Student: The target is 8-oxo-dGTP diphosphatase from Pseudomonadota.

Target sequence: MPNTAPEQHVIALVAVFNSNHELLLLKRPDDVHCGGLWSLPGGKIENNEMPLQAALRELKEETNLSGKIWRHLGKSSHSYADRTLHFLLFVCYCPDISNIHAESEYIWLKRDTLDPYPMPEANKKLIDMLFMDEVDNYLNTL

Starting binder: MTLRELFSREVEAYAEVNGLSEEEEQEARRIFFARLGAFIRRNGGKFLSPDFTAAEIIELDELISDAQEEFERALQ

Computed backbone of the complex, before any changes:
């Protein structure tokens, strides 16, 4: 039965930078449409939860990290035939990564070395945001 | 959970992750809730239930982001 109103989901994502200004990516372990793709930490906003709360929860769940100096960075949307995903992107600073624990494979890398790491199409606009002057300013004031 | 309670939790999260003092948190709370009140007046109380649509969540997040920017300017 066709439906003219696709599902809408809001996803909170966070660009986590360490003390070397390296970005955290997590490898997608079970997503079969392009297994082994990399993405930012985050997930769907749950009931009775606003976006910052969701981003904090997801980061802790996925990596055991707690970031500081959180800021909104931007938003983007990506449409599939049956759903639209709305991404809300935060940035945070995590100077102490000694307690990182993730079930997923992860990597810390400089923003300008992302090219060899394949990511879902939906995330490409978000990655472009990491190169705005706003992020340079954020990192220079840490 | 009411909209006010949800906003209160968001202010508390913001204050915690940014290391705000009690006085700073009270000021952030004042700014956040002043903007929420104006928003509710403009929208006739349309956000009375915690079961928000995606559009509503995005709209509320924009309000929060603007409030945070206002608060941060007030701190210098």
């Amino acid at each position: 039965m066709p439906n003219t109103a696709p599902e809408q989901h809001v996803i909170a994502l966070v660009a986590v930078f360490n003390s070397n200004h390296e970005l955290l990516l997590l490898k997608r372990p079970d997503d079969v449409h392009c297994g082994g793709l990399w993405s930012l930490p985050g997930g769907k906003i749950e009931n009775n939860e606003m976006p910052l709360q969701a981003a904090l929860r997801e980061l802790k769940e996925e990596t055991n990290l707690s970031g500081k100096i959180w800021r909104h960075l931007g938003k983007s949307s990506h449409s599939y035939a049956d759903r639209t995903l709305h991404f809300l992107l935060f940035v945070c600073y995590c100077p102490d990564i000694s307690n990182i624990h993730a079930e997923s494979e992860y990597i810390w890398l400089k923003r300008d070395t992302l090219d060899p790491y394949p990511m879902p199409e939906a995330n490409k606009k978000l990655i472009d945001m990491l190169f705005m002057d706003e992020v340079d300013n954020y990192l220079n004031t840490l | 959970m009411t909209l006010r309670e949800l906003f209160s939790r968001e202010v508390e999260a913001y204050a915690e992750v940014n290391g705000l003092s009690e006085e700073e948190e009270q000021e952030a709370r004042r700014i956040f809730f002043a903007r929420l009140g104006a928003f509710i007046r403009r929208n006739g109380g349309k956000f009375l239930s915690p079961d928000f649509t995606a559009a509503e969540i995005i709209e509320l997040d924009e309000l929060i982001s603007d409030a945070q920017e206002e608060f941060e300017r007030a701190l210098q």

Tutor: Every structure here is computed, and each verdict on binding is a prediction drawn from a modelled interface, not a measurement.

Student: What does Ala13Asp + Ala54Glu do to the starting binder?

Tutor: The modelled interaction gets weaker, so the start remains the incumbent. Asp13, like the alanine, only grazes the target's Leu52, Gln53 and Leu56. Glu54 extends the old contact with target Gln8 to His9 and Val10, while binder Glu10 loses a hydrogen bond to target Gln53. Placing acids beside greasy side chains may be costly, but either swap could be responsible.

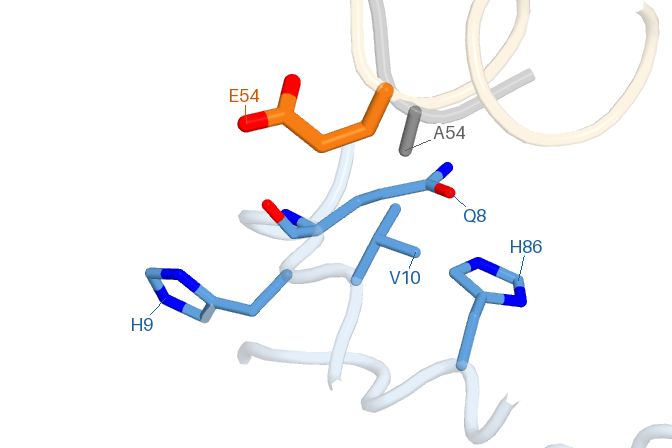
Ala54Glu beside target Gln8, His9, Val10 and His86, with the old side chain in gray, the new one in orange and target residues in blue. The close-ups each come from a single predicted structure, whose polar contacts are dashed; the text follows the consensus of the predictions, so the two can differ.

Student: How about Ser8Ala + Tyr14Glu?

Tutor: The predicted interaction becomes much weaker, and both swaps are dropped. Binder position 8 has no lasting target contact with either residue, and position 14 just brushes target Leu52 before and after. Elsewhere, binder Arg9, Asn18 and Gln68 lose hydrogen bonds, though Asn18 gains another. Trading an aromatic ring for a charge may unsettle the binder's first helix, but the local contacts don't explain so large a loss.

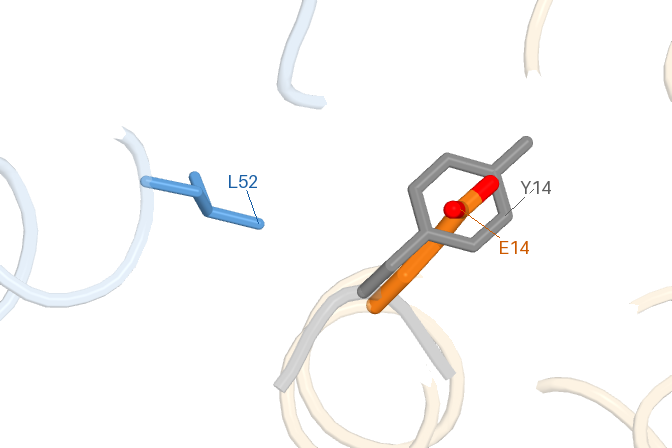
Tyr14Glu next to target Leu52.

Student: What happens with Ile64Leu + Gln68Glu?

Tutor: The modelled interaction gets stronger, and this becomes the incumbent. Both swaps sit in the binder's third helix. Leu64 stays in light contact with target Met50 and His72 and now skims Pro51. Gln68 already hydrogen bonds to target His72; Glu68 does too, adds a bond to its backbone and lies against Arg71. An acid plausibly suits that basic neighborhood, although the step cannot divide the credit.

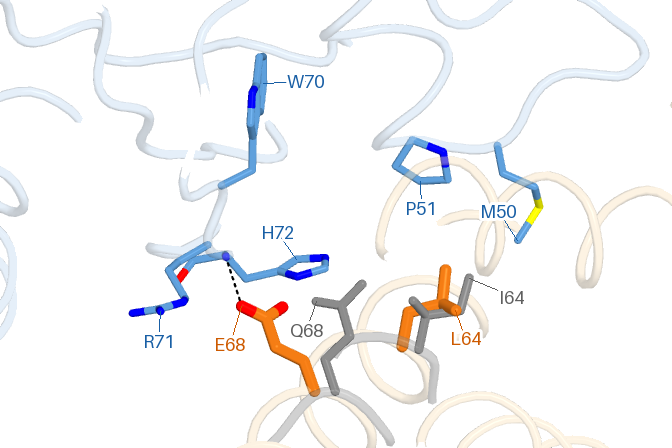
Gln68Glu and Ile64Leu with target Met50, Pro51, Trp70, Arg71 and His72.

Student: And Ala13Arg + Tyr14Asp on that design?

Tutor: This pair makes the modelled interaction far weaker, so the incumbent stands. Arg13 settles against target Leu56, which alanine hardly reaches, and Asp14 meets Leu52 more closely than the tyrosine does. However, binder Glu10 loses its hydrogen bonds to the backbone of target Leu52 and Gln53. Closer contact need not help, and I suspect charges are a poor match for these leucines.

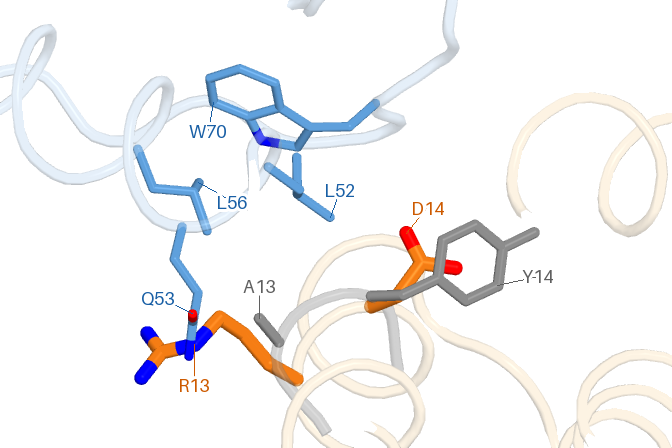
Ala13Arg and Tyr14Asp facing target Leu52, Gln53, Leu56 and Trp70.

Student: Where does Phe7Val + Pro50Asn leave things?

Tutor: The predicted interaction is about the same, and neither swap is kept. Val7 is as marginal against target Met50 as the phenylalanine. In the binder's loop, Asn50 rests on target Asn47, whereas the proline skims Asn48. Binder Glu68 gives up its Arg71 contact and its bond to the His72 backbone, while Asp61 gains contact with His72, so the changes may offset each other.

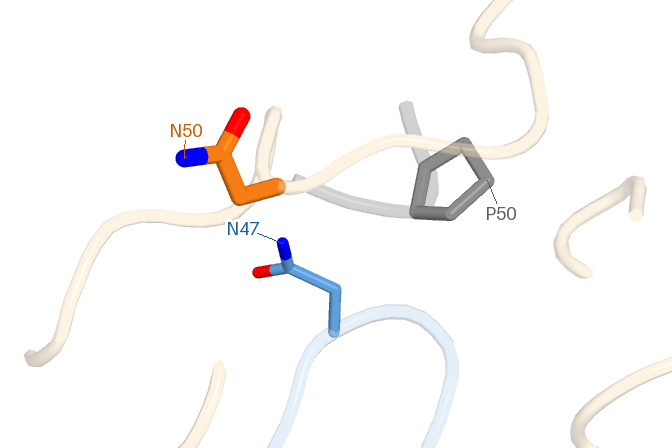
Pro50Asn near target Asn47, with the old binder laid onto the new pose.

Student: What comes of Asp61Phe + Glu72Leu?

Tutor: A stronger modelled interaction, and both swaps join the incumbent. Asp61, in the third helix, touches target Pro51 and Leu88 and hydrogen bonds to His72. Phe61 gives up that bond but spreads across Pro51, His72, Gly74, Leu88 and Phe90. This largely nonpolar patch on the target's sheet probably suits a ring better than a carboxylate, which is costly to strip of water. Leu72 stays against target Arg71 without the glutamate's salt bridge. Binder Tyr14, Phe52 and Leu64 also close in on target Leu52, Met50 and His72, respectively.

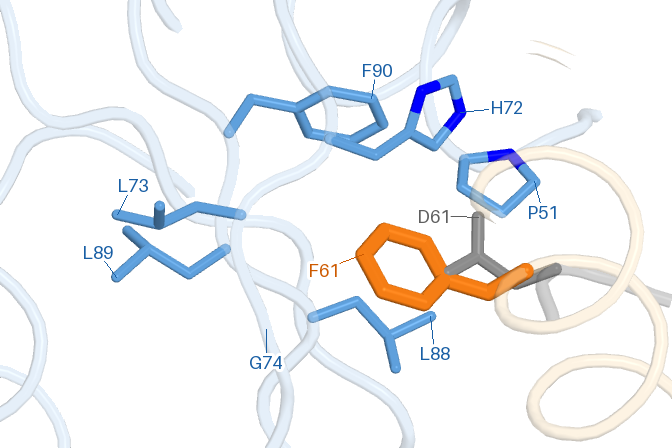
Asp61Phe among target Pro51, His72, Gly74, Leu88 and Phe90.

Student: What about Val17Ala + Ala55Glu?

Tutor: The modelled strength holds level, so the incumbent stays. Ala17 still reaches target Leu56 and Trp70, suggesting that a smaller nonpolar group is enough there. Binder position 55 has no persistent partner on the target either way. Binder Asn18 exchanges its hydrogen bond to target Arg71 for contact with Trp70.

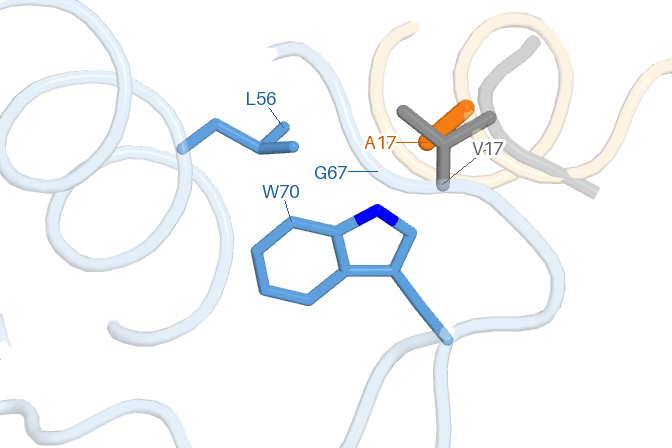
Val17Ala beside target Leu56, Gly67 and Trp70.

Student: How does Leu6His + Glu62Gln fare?

Tutor: There is no real change in the predicted interaction, and the pair is set aside. Leu6 lies along the target loop of Asn48, Glu49 and Met50. His6 loses Glu49 but hydrogen bonds to the Asn48 backbone. Gln62 replaces a salt bridge to target Lys75 with a neutral hydrogen bond, so the charge there seems dispensable.

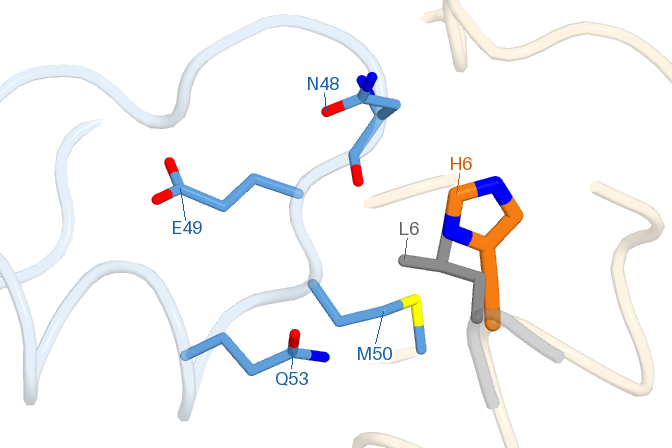
Leu6His with target Asn48, Glu49, Met50 and Gln53.

Student: What is the result of Tyr14Leu + Phe61Asp?

Tutor: The modelled interaction weakens, and the incumbent is retained. Leu14 keeps the tyrosine's contact with target Leu52. Asp61 recovers its hydrogen bond to target His72 and still touches Pro51 and Leu88, but leaves Gly74 and Phe90 uncovered. That fits the idea that the ring at 61 matters, though the loss of Tyr14 may contribute.

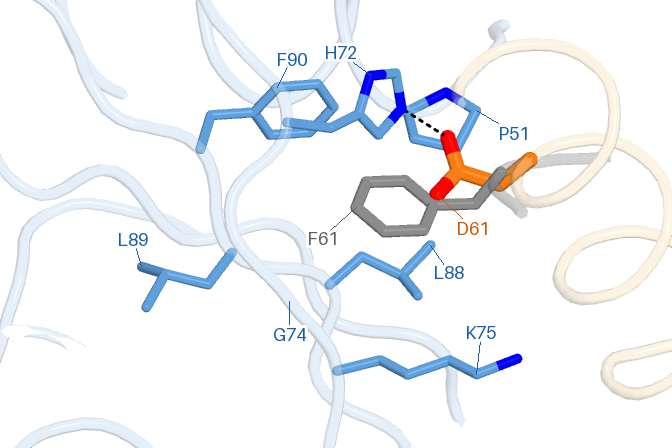
Phe61Asp among target Pro51, His72, Gly74, Leu88 and Phe90.

Student: And Glu10Leu + Glu62Met?

Tutor: The prediction hardly moves, so neither is adopted. Glu10 hydrogen bonds to target Gln53 and to the backbone of Leu52 and Gln53, at the start of a helix, where an acid is typically welcome. Leu10 forfeits those bonds but stays against Met50 and Leu52, and nonpolar contact may compensate. Met62 loses hold of target Lys75 altogether, again suggesting that the salt bridge adds little.

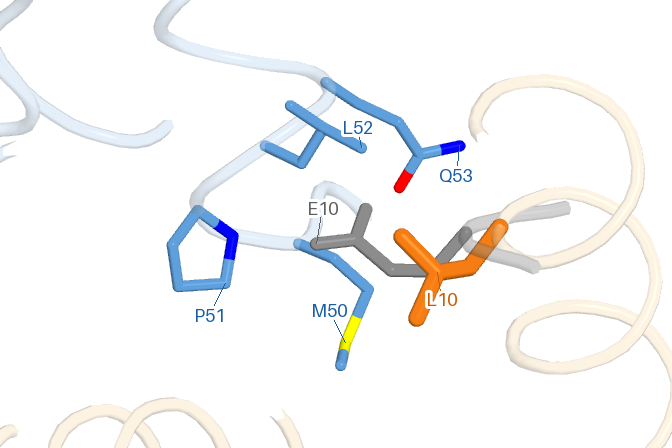
Glu10Leu against target Met50, Pro51, Leu52 and Gln53.

Student: What does Leu6Glu + Phe52Tyr give?

Tutor: Much the same modelled interaction, with the incumbent left in place. Glu6 touches only target Asn48, giving up leucine's contacts with Glu49 and Met50. In the binder's loop, Tyr52 rests on target Met50 just as the phenylalanine does. Position 6 appears to tolerate even a charge, perhaps because it lies at the rim of the interface.

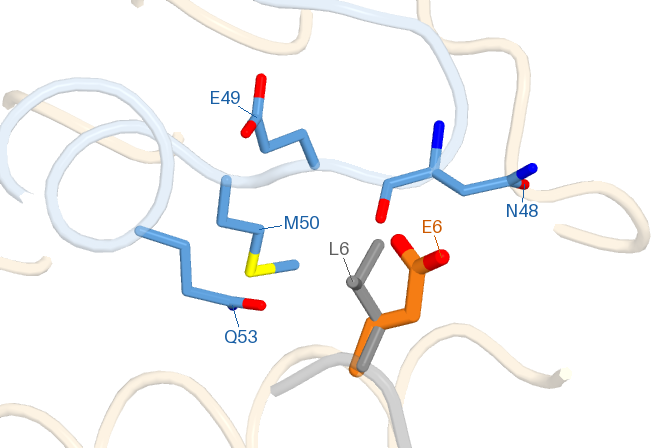
Leu6Glu alongside target Asn48, Glu49, Met50 and Gln53.

Student: Suppose the step is Leu6His + Ile57Leu.

Tutor: Predicted binding is neither stronger nor weaker, and nothing carries forward. His6 contacts target Asn48 and Met50, this time without the backbone hydrogen bond. Leu57 keeps isoleucine's contact with target Val10 and also reaches Ile45. Both aliphatic shapes seem to fit this nonpolar spot.

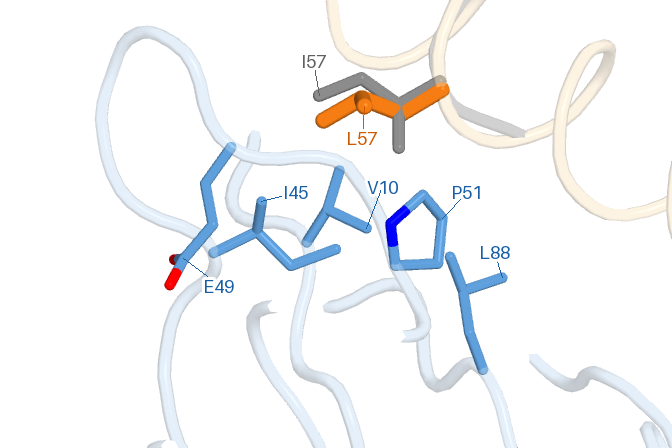
Ile57Leu near target Val10, Ile45, Pro51 and Leu88.

Student: How do Ile58Ser + Ser65Thr work out?

Tutor: They leave the modelled interaction essentially unchanged and are not kept. Ile58 leans on target Lys75 and His86; Ser58 lets go of His86 but hydrogen bonds to Lys75. Thr65 sits more loosely on target His72 than the serine. Binder Leu48 picks up target Val10 and Ile45, while Phe61 slips off Pro51, so gains and losses may cancel.

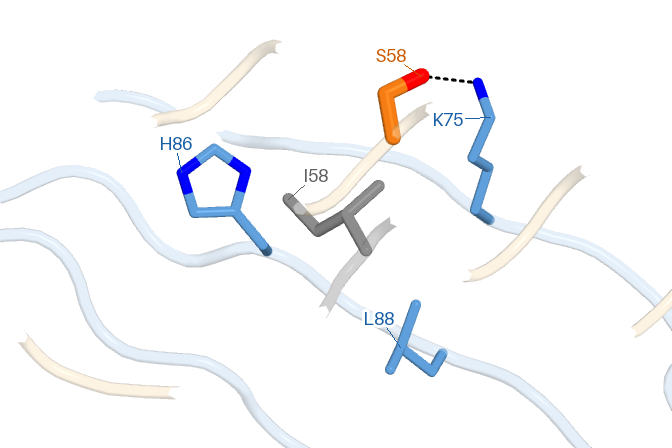
Ile58Ser by target Lys75, His86 and Leu88.

Student: What about Tyr14Trp + Ala54Ile?

Tutor: The modelled interaction comes out about even, so the incumbent continues. Trp14 preserves the contact with target Leu52, and Ile54 reaches past target Gln8 to Val10 and His86 with no evident reward. The earlier steps that replace Tyr14 with a nonaromatic residue are all predicted weaker, which suggests that a ring is useful there, though each includes a second swap.

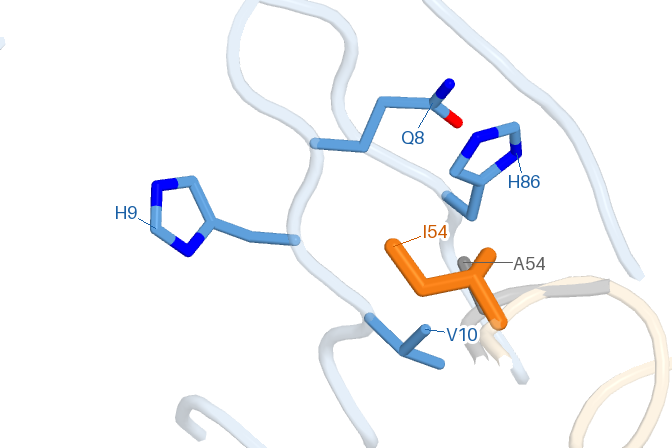
Ala54Ile beside target Gln8, His9, Val10 and His86.

Student: And Ile58Val + Phe61Trp?

Tutor: No appreciable shift in the predicted interaction, and the pair is passed over. Val58 holds the same contacts with target Lys75 and His86. Trp61 covers everything the phenylalanine does and extends to target Lys75 and Leu89. The patch apparently has room for a larger ring, but phenylalanine may already capture most of the benefit.

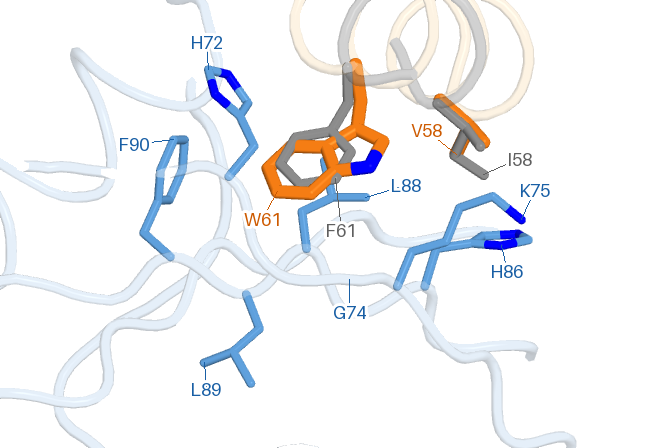
Phe61Trp and Ile58Val over target His72, Gly74, Lys75, His86, Leu88, Leu89 and Phe90.

Student: What follows from Leu6Phe + Glu10Asp?

Tutor: The modelled interaction stays roughly where it is, as does the incumbent. Phe6 lies along target Asn48, Glu49 and Met50 like the leucine. The shorter Asp10 keeps only Met50, losing Leu52 and the hydrogen bonds. Binder Pro50 gains a backbone hydrogen bond with target Asn48. Since Asp10 offers no extra nonpolar contact in return, Glu10's bonds may simply be worth little here.

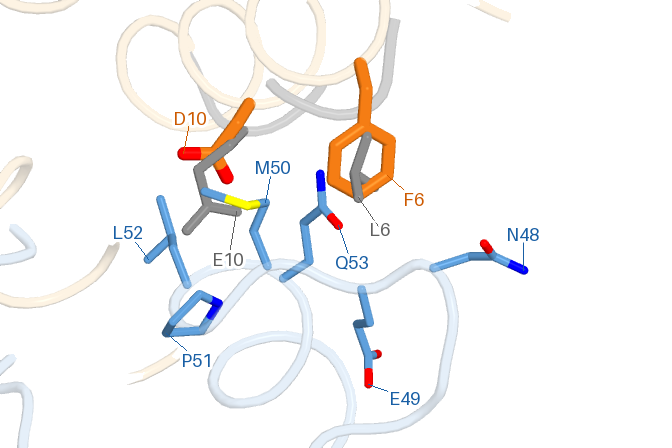
Leu6Phe and Glu10Asp along the target stretch from Asn48 to Gln53.

Student: How does Tyr14Gln + Leu64Ile turn out?

Tutor: The modelled interaction gets weaker, and both are discarded. Gln14 still meets target Leu52, and Ile64 still meets His72. Binder Asn18 loses its bond to target Arg71 and Phe52 leaves Met50, but both also happen in neutral steps, so the contacts don't explain the drop. It fits a preference for an aromatic residue at 14, for leucine at 64, or both.

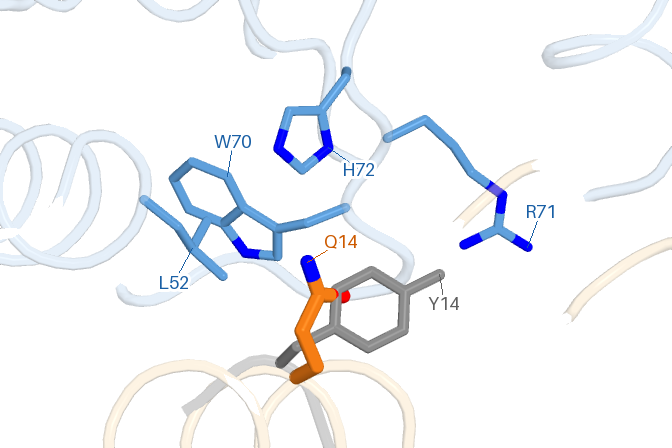
Tyr14Gln with target Leu52, Trp70, Arg71 and His72.

Student: What happens with Leu6Val + Glu10Ile?

Tutor: Predicted strength is little altered, so the incumbent holds. Of leucine's partners on the target, the smaller Val6 retains only Met50. Ile10 lies against target Met50, Leu52 and Gln53 without the glutamate's hydrogen bonds. Both binder positions again look permissive.

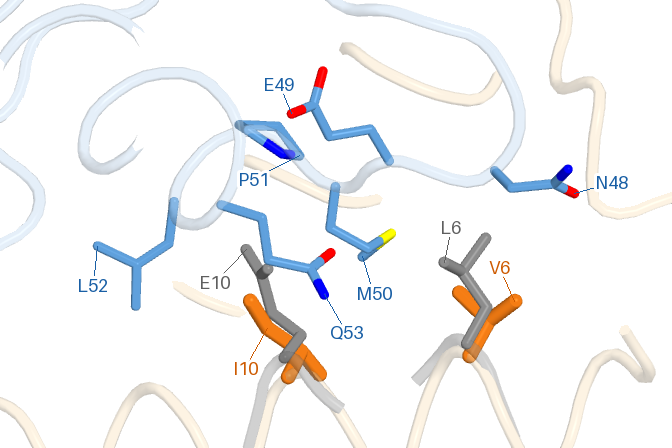
Glu10Ile and Leu6Val by target Asn48, Met50, Leu52 and Gln53.

Student: And Ile57Leu + Leu72Glu?

Tutor: The modelled interaction is about as strong as before, and the swaps are not taken up. Leu57 again adds target Ile45 to the Val10 contact, and Glu72 restores the salt bridge with target Arg71. Because Ile57Leu also appears in another neutral step, position 72 seems fairly indifferent to this exchange. That points to Phe61 as the likelier source of the gain from Asp61Phe + Glu72Leu.

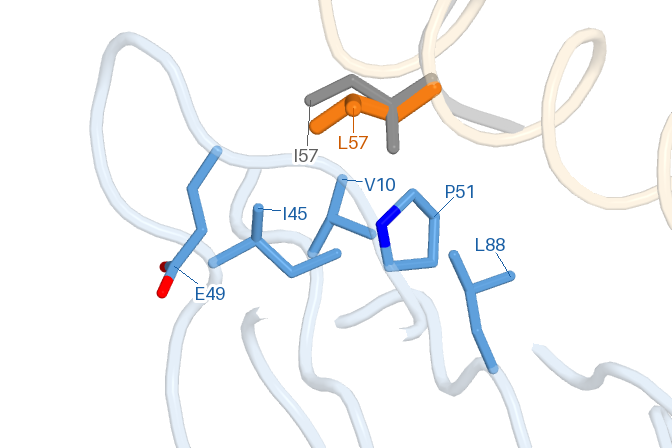
Ile57Leu among target Val10, Ile45, Glu49, Pro51 and Leu88.

Student: Which design is best overall?

Tutor: The one carrying Ile64Leu + Gln68Glu and Asp61Phe + Glu72Leu. Its modelled interaction is far stronger than the start's, and its interface is predicted with confidence.

Final binder: MTLRELFSREVEAYAEVNGLSEEEEQEARRIFFARLGAFIRRNGGKFLSPDFTAAEIIELFELLSDAEEEFLRALQ

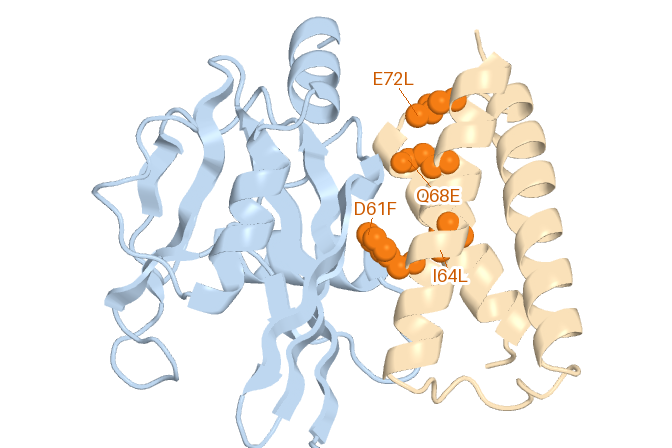
The whole final complex, with the target in pale blue, the binder in pale orange and the side chains that differ from the start as orange spheres.

Student: So what does this target want from a binder?

Tutor: The predictions favor an aromatic residue at binder position 61, phenylalanine or tryptophan, covering target Pro51, His72, Gly74, Leu88 and Phe90. Along the same helix, they favor Leu64 together with Glu68, which hydrogen bonds to target His72 beside Arg71. On the first helix, they lean toward tyrosine or tryptophan at 14, next to target Leu52.

Nonpolar residues at binder positions 17 and 57 provide contact with target Leu56 and Trp70 and with Val10, respectively, with some freedom of size. Binder positions 6, 10 and 58 accept varied chemistry, and the salt bridges from 62 and 72 appear optional.

The predictions argue against aspartate at 61 and against nonaromatic residues at 14, especially acids. Charges at 13 and glutamate at 54 are also suspect. All of these preferences are inferred from paired swaps, so the share of any single residue remains uncertain.